# Exploring a minibinder against cathepsin L

Our starting design is an 81-residue minibinder aimed at cathepsin L from the sponge Geodia barretti.

Target sequence, possibly a single domain of the protein: MSGSVAVPTGDEKELQAAVASVGPVAVAVDGRNKAFRYYSSGVYDASRCSSSNIQHAMVVTGYGTFSGKDYWLVKNSWGSHWGMEGYILMSRNQYNQCGIATDASYPTL

Starting binder: MLDETILASELKGVRATPSLDEIVRLVGEHLGGREFEIIAADADGTYVEARSKDGKLKMRIRQIPNEAKNEPTPIIRIWDA

Predicted structure:
């Protein structure tokens, strides 16, 4: 790994562009909420998480819309039994919810 | 005990927009030629559950829309029955 590219802080449009062009993007979120720990399915929409106090690393692998709700397709590291077979759909375009775009980056060769 | 997620990129022979039936067969080939039978599916072709014919493994596939790739992303979980 010779370097990395940071997505402009908090900019979900630029995060979307990065995911579309290079694929997986490393992110960190505020994952302290119990709702996050016990997530099972659906689009995660937290009423109380920080966009700046981010401590939980994950990988954004895609994005889309389900029933009018925009989401990020995110791979967690807690095993295939957690969430949707190891994945979570996190709210997208909801004011950088849980800091999904706060510290996003991808490697360059 | 097996319980893992398989990435579509790990499967040989995957073509663009594969059917869930095709993904089930490709996963079986990935697992040493094991045969699976579909035991549940949704009407829209976005979800299946399958069981290996020897009864020892179960598989679940969800097709998640992914606009970054202009095709659904299959999320594949395989585990001991």

Every structure and every effect on binding here is computed by a predictive model, and none is measured.

The binder meets the target with its strands and a loop. On strand 4, its Arg60 and Arg62 form salt bridges with target Glu85, while its Ile64 nestles against target Tyr71, Leu73 and Met84. The binder loop from Pro65 to Ala68 follows, hydrogen bonding to the backbone of target Thr61 and Tyr63.

On strand 5, binder Thr73 rests on target Leu73, binder Ile75 on target Tyr87, and binder Arg77 across target Ser80, His81 and Glu85. From strand 1, binder Asp3 hydrogen bonds to target Ser80, and binder Thr5 to the backbone of target Glu85.

Each variant is built on and compared with the current lead, the best design so far.

## Arginine in place of Ile75

Engineered into the starting design, arginine in place of Ile75 is predicted to loosen binding sharply. Isoleucine lies against target Tyr87, whereas the arginine variant cannot be placed reliably. A long, charged side chain probably suits this aromatic patch poorly.

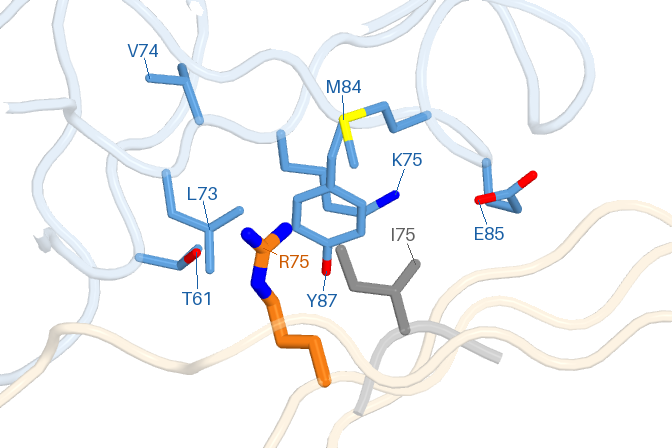
Arginine (orange) in place of Ile75 (gray), with the variant laid onto the earlier pose and target residues including Leu73, Met84, Glu85 and Tyr87 in blue. Each close-up shows one of several predicted models, with close polar atoms joined by dashes; the text goes by what most predictions agree on, which may be fewer bonds.

## Tyrosine in place of Arg62

Here's what tyrosine in place of Arg62 does to this binder: it greatly lowers predicted affinity. Arginine leans on target Met84 and pairs with Glu85 beside it. Tyrosine has no positive charge to offer, which may be why no dependable binding arrangement emerges.

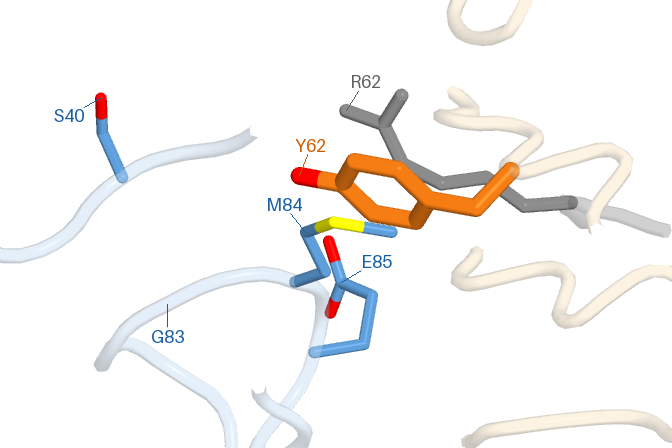
Tyrosine in place of Arg62, near target Ser40, Gly83, Met84 and Glu85.

## Valine in place of Ile78

Should valine be adopted in place of Ile78, the target is expected to be held more tightly. Neither side chain at this strand 5 position keeps contact with the target, but binder Ile75 now reaches target Glu85. The smaller residue may let the strand settle differently. This variant becomes the current lead.

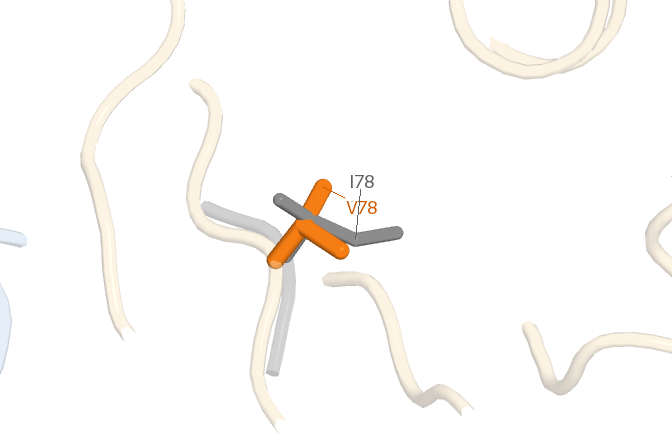
Valine in place of Ile78, with no target residue close enough to show.

## Aspartate in place of Ala40

The effect of aspartate in place of Ala40 on predicted binding is detrimental. This strand 2 position has no steady contact with the target before or after, so the contacts leave the loss unexplained.

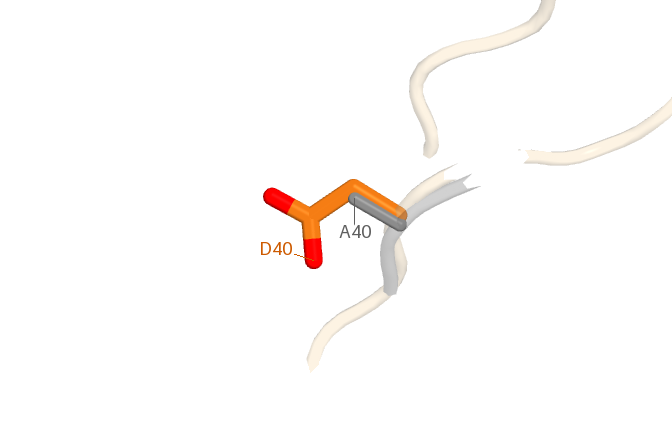
Aspartate in place of Ala40, with no target residue nearby.

## Threonine in place of Arg60

Here threonine in place of Arg60 lowers computed binding. Threonine hydrogen bonds to target Glu85, but arginine's salt bridge and packing are gone. A short, neutral partner seems an incomplete substitute beside that acidic side chain.

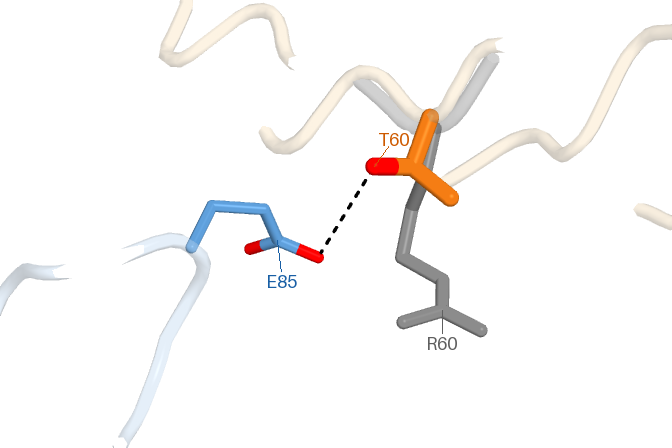
Threonine in place of Arg60, beside target Glu85.

## Phenylalanine in place of Leu7, aspartate in place of Glu67

The modeled complex suggests that phenylalanine in place of Leu7 with aspartate in place of Glu67 loosens binding severely. In the current lead, Leu7 only grazes target Tyr87, while binder Glu67 lies along target Tyr63 and Gly64 and bonds to the former, backbone to backbone. With both mutations, the binder's placement becomes uncertain. The bulkier ring, the shorter acid or both could be responsible.

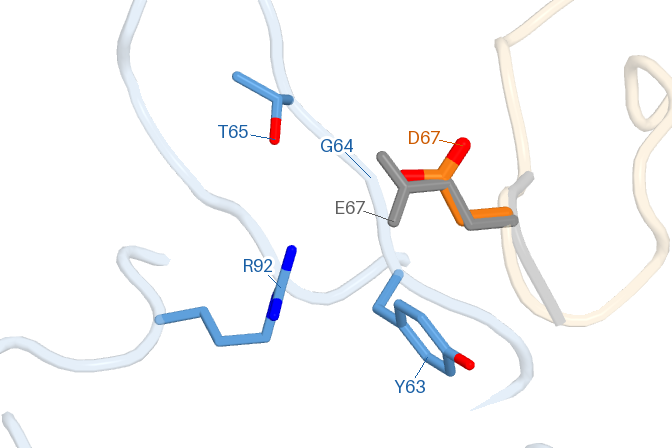
Aspartate in place of Glu67, near target Tyr63, Gly64, Thr65 and Arg92.

## Isoleucine in place of Thr73

Built into the current lead, isoleucine in place of Thr73 greatly weakens predicted binding. Threonine touches target Leu73, and a greasier partner for leucine sounds reasonable, yet the variant finds no convincing fit. Threonine's smaller size or its hydroxyl may matter.

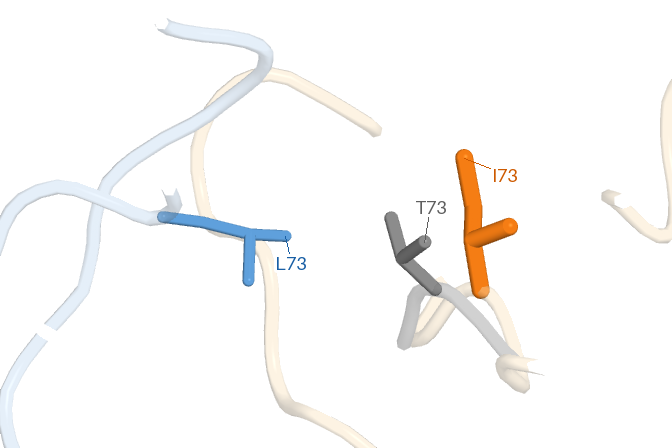
Isoleucine in place of Thr73, beside target Leu73.

## Tyrosine in place of Arg77

Here's what tyrosine in place of Arg77 does: it cuts predicted affinity steeply. The ring still meets target Ser80 and Glu85 but misses His81 on the same loop. Target Ser80 also gains hydrogen bonding with binder Thr5 and loses it with binder Asp3. Removing a positive charge near target Glu85 is a plausible part of the cost.

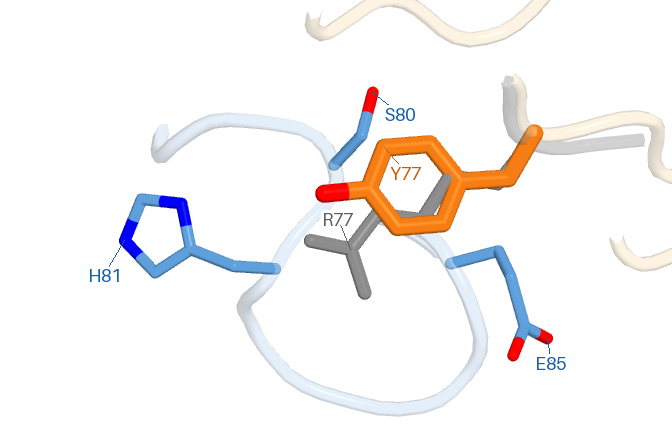
Tyrosine in place of Arg77, with target Ser80, His81 and Glu85.

## Valine in place of Pro74

With valine adopted in place of Pro74, the target is predicted to be held more tightly. Neither residue steadily touches the target, and the binder actually loses the Asp3 bond to target Ser80 and the Ile75 contact with target Glu85. The contacts do not explain the gain, though valine generally suits a strand better than proline. Val74 joins Val78 in the current lead.

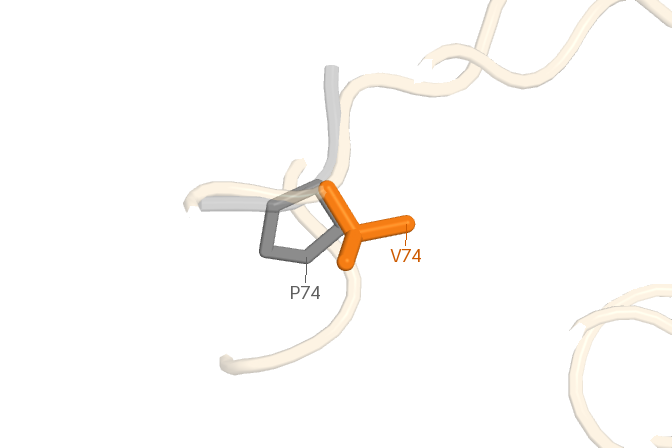
Valine in place of Pro74, with no target residue in range.

## Aspartate in place of Thr5

The computed effect of aspartate in place of Thr5 is strongly detrimental to binding. In the current lead, threonine hydrogen bonds to the backbone of target Glu85 and rests against target Tyr87. Aspartate keeps no stable contact, perhaps because the glutamate repels its negative charge.

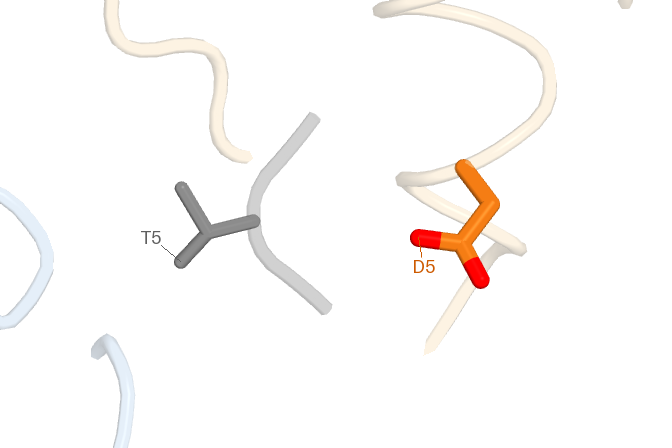
Aspartate in place of Thr5, with the old binder laid onto the new pose and no target residue close enough to draw.

## Tyrosine in place of Ala68

Here tyrosine in place of Ala68 lowers predicted binding by a wide margin. Alanine tucks against target Val19 and Tyr63, and tyrosine extends that reach to target Ala20, Gly23 and Gly62. Binder Leu7 also settles onto target Tyr87. However, binder Asn66 loses its hydrogen bond to the backbone of target Thr61 and its contact with target Gly62. The ring appears to gain surface at the expense of the loop's fit.

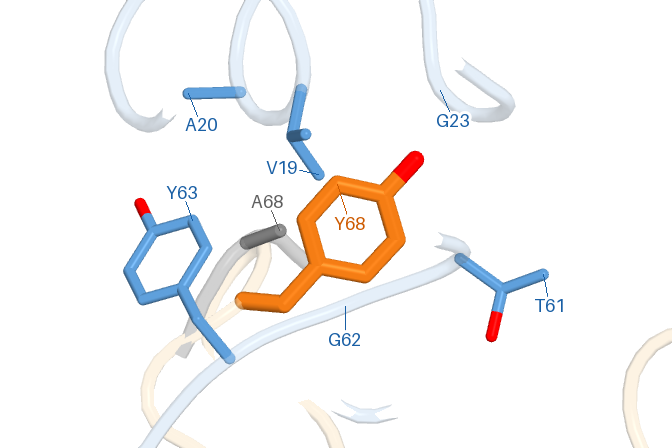
Tyrosine in place of Ala68, among target Val19, Ala20, Gly23, Thr61, Gly62 and Tyr63.

## Histidine in place of Arg77

The modeled complex suggests that histidine in place of Arg77 loosens binding. Histidine still lies against target Ser80, His81 and Glu85, but lacks the hydrogen bond arginine makes to that serine in the current lead. Binder Asp3 and Trp79 pick up contacts with target His81, while binder Thr5 loses its bond to target Glu85's backbone. As with tyrosine, a largely neutral ring seems unable to replace arginine's charge and reach.

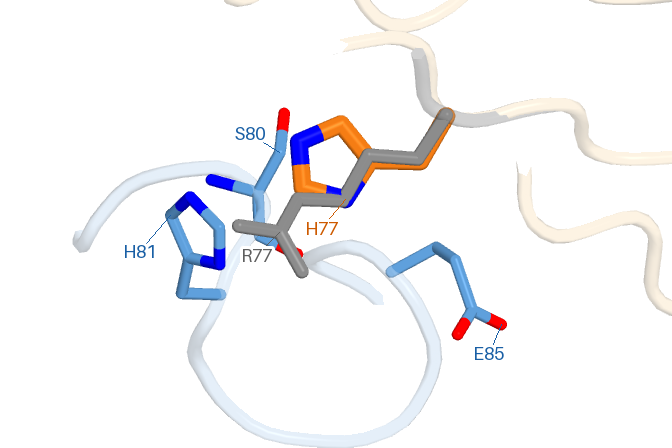
Histidine in place of Arg77, with target Ser80, His81 and Glu85.

## Aspartate in place of Thr17, leucine in place of Lys69

Engineered in together, aspartate in place of Thr17 and leucine in place of Lys69 tighten predicted binding. Both positions lie in loops. The threonine has no steady target contact, the lysine merely brushes target Thr61, and neither replacement makes a lasting contact. Elsewhere, binder Leu7 closes onto target Tyr87. The benefit may be indirect and cannot be assigned to either mutation alone. Both enter the current lead.

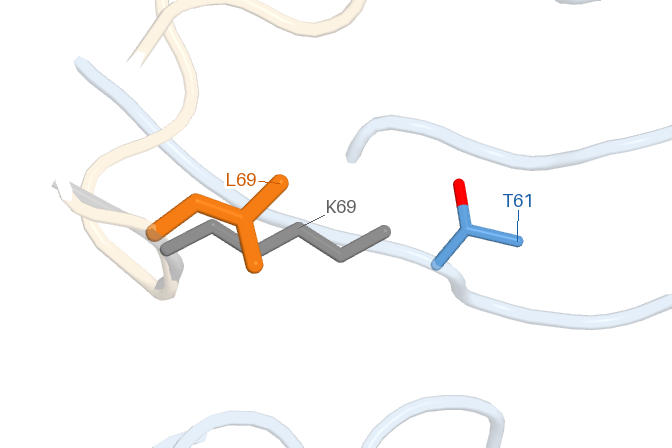
Leucine in place of Lys69, near target Thr61.

## Glutamine in place of Arg60, methionine in place of Ile64

Here's what glutamine in place of Arg60 and methionine in place of Ile64 do together: they lower computed affinity drastically. Glutamine loses the salt bridge and scarcely reaches target Glu85. Methionine keeps target Leu73 and Met84 but trades target Tyr71 for Leu89. Hydrogen bonding to target Ser80 shifts from binder Thr5 to binder Asp3 and Arg77. The lost charge probably contributes, as with threonine at position 60, but methionine's share is unknown.

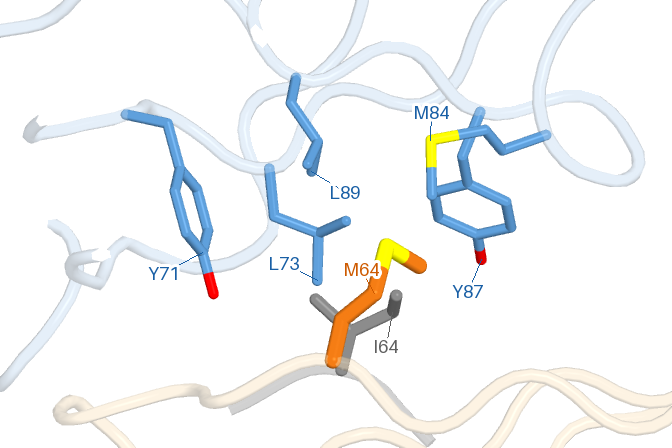
Methionine in place of Ile64, among target Tyr71, Leu73, Met84, Tyr87 and Leu89.

## Lysine in place of Arg15

Should lysine be adopted in place of Arg15, the target is expected to be held about as tightly. The swap preserves charge at a loop position where neither residue steadily meets the target. The current lead keeps its arginine.

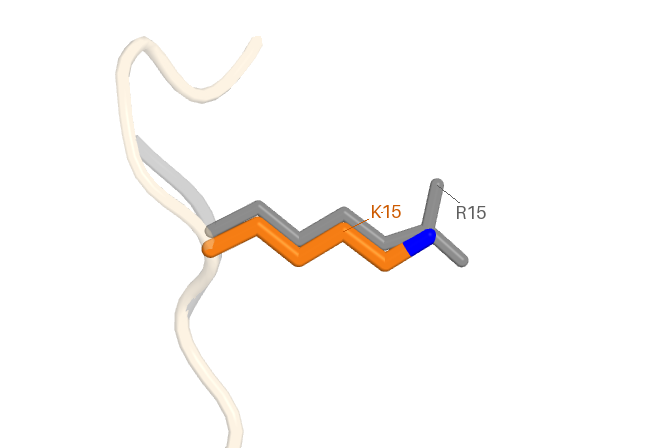
Lysine in place of Arg15, with no target residue nearby.

## Isoleucine in place of Glu4

The effect of isoleucine in place of Glu4 on modeled binding is unfavorable. Both residues only skim target Ser80 from strand 1, so the contacts offer no clear reason.

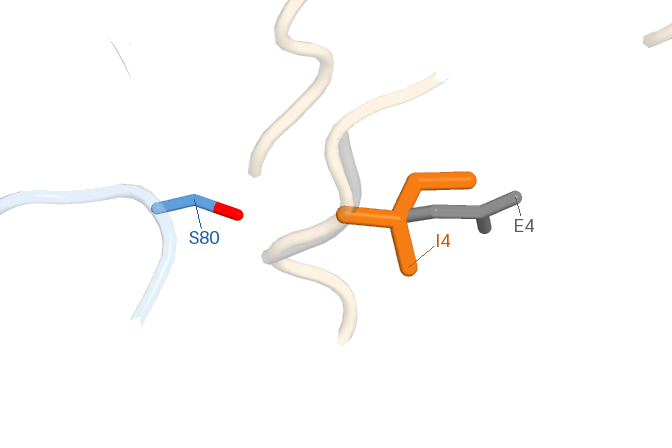
Isoleucine in place of Glu4, near target Ser80.

## The resulting design

The best design carries aspartate in place of Thr17, leucine in place of Lys69, and valine in place of both Pro74 and Ile78. It is predicted to bind far better than the start, with a confidently modeled interface.

Final binder: MLDETILASELKGVRADPSLDEIVRLVGEHLGGREFEIIAADADGTYVEARSKDGKLKMRIRQIPNEALNEPTVIIRVWDA

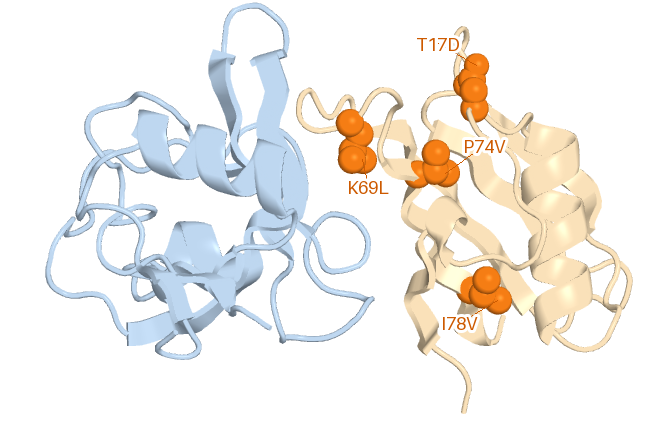
The whole final complex, with the target pale blue, the binder pale orange and the side chains that differ from the start as orange spheres.

## What this target wants from a binder

The predictions favor long, positive side chains around target Glu85: binder Arg60 and Arg62 for salt bridges, and binder Arg77 stretching across to target Ser80 and His81. They also favor a small, neutral hydrogen bonding partner, binder Thr5, beside that same target loop.

On the hydrophobic patch of target Tyr71, Leu73, Met84 and Tyr87, the preferred design uses modest, uncharged side chains: Leu7, Ile64, Thr73 and Ile75. Its Pro65 to Ala68 loop keeps hydrogen bonds to the target's backbone, with a small residue at position 68 apparently leaving room for Asn66.

The models argue against replacing the interface arginines, putting an acid at binder position 5 or arginine at 75, and adding bulk at 68 or 73. All the retained mutations lack steady target contacts, although mutations at such positions can also be neutral or harmful. Overall, the predictions favor preserving the contact residues and refining the scaffold around them, as with the valines on strand 5.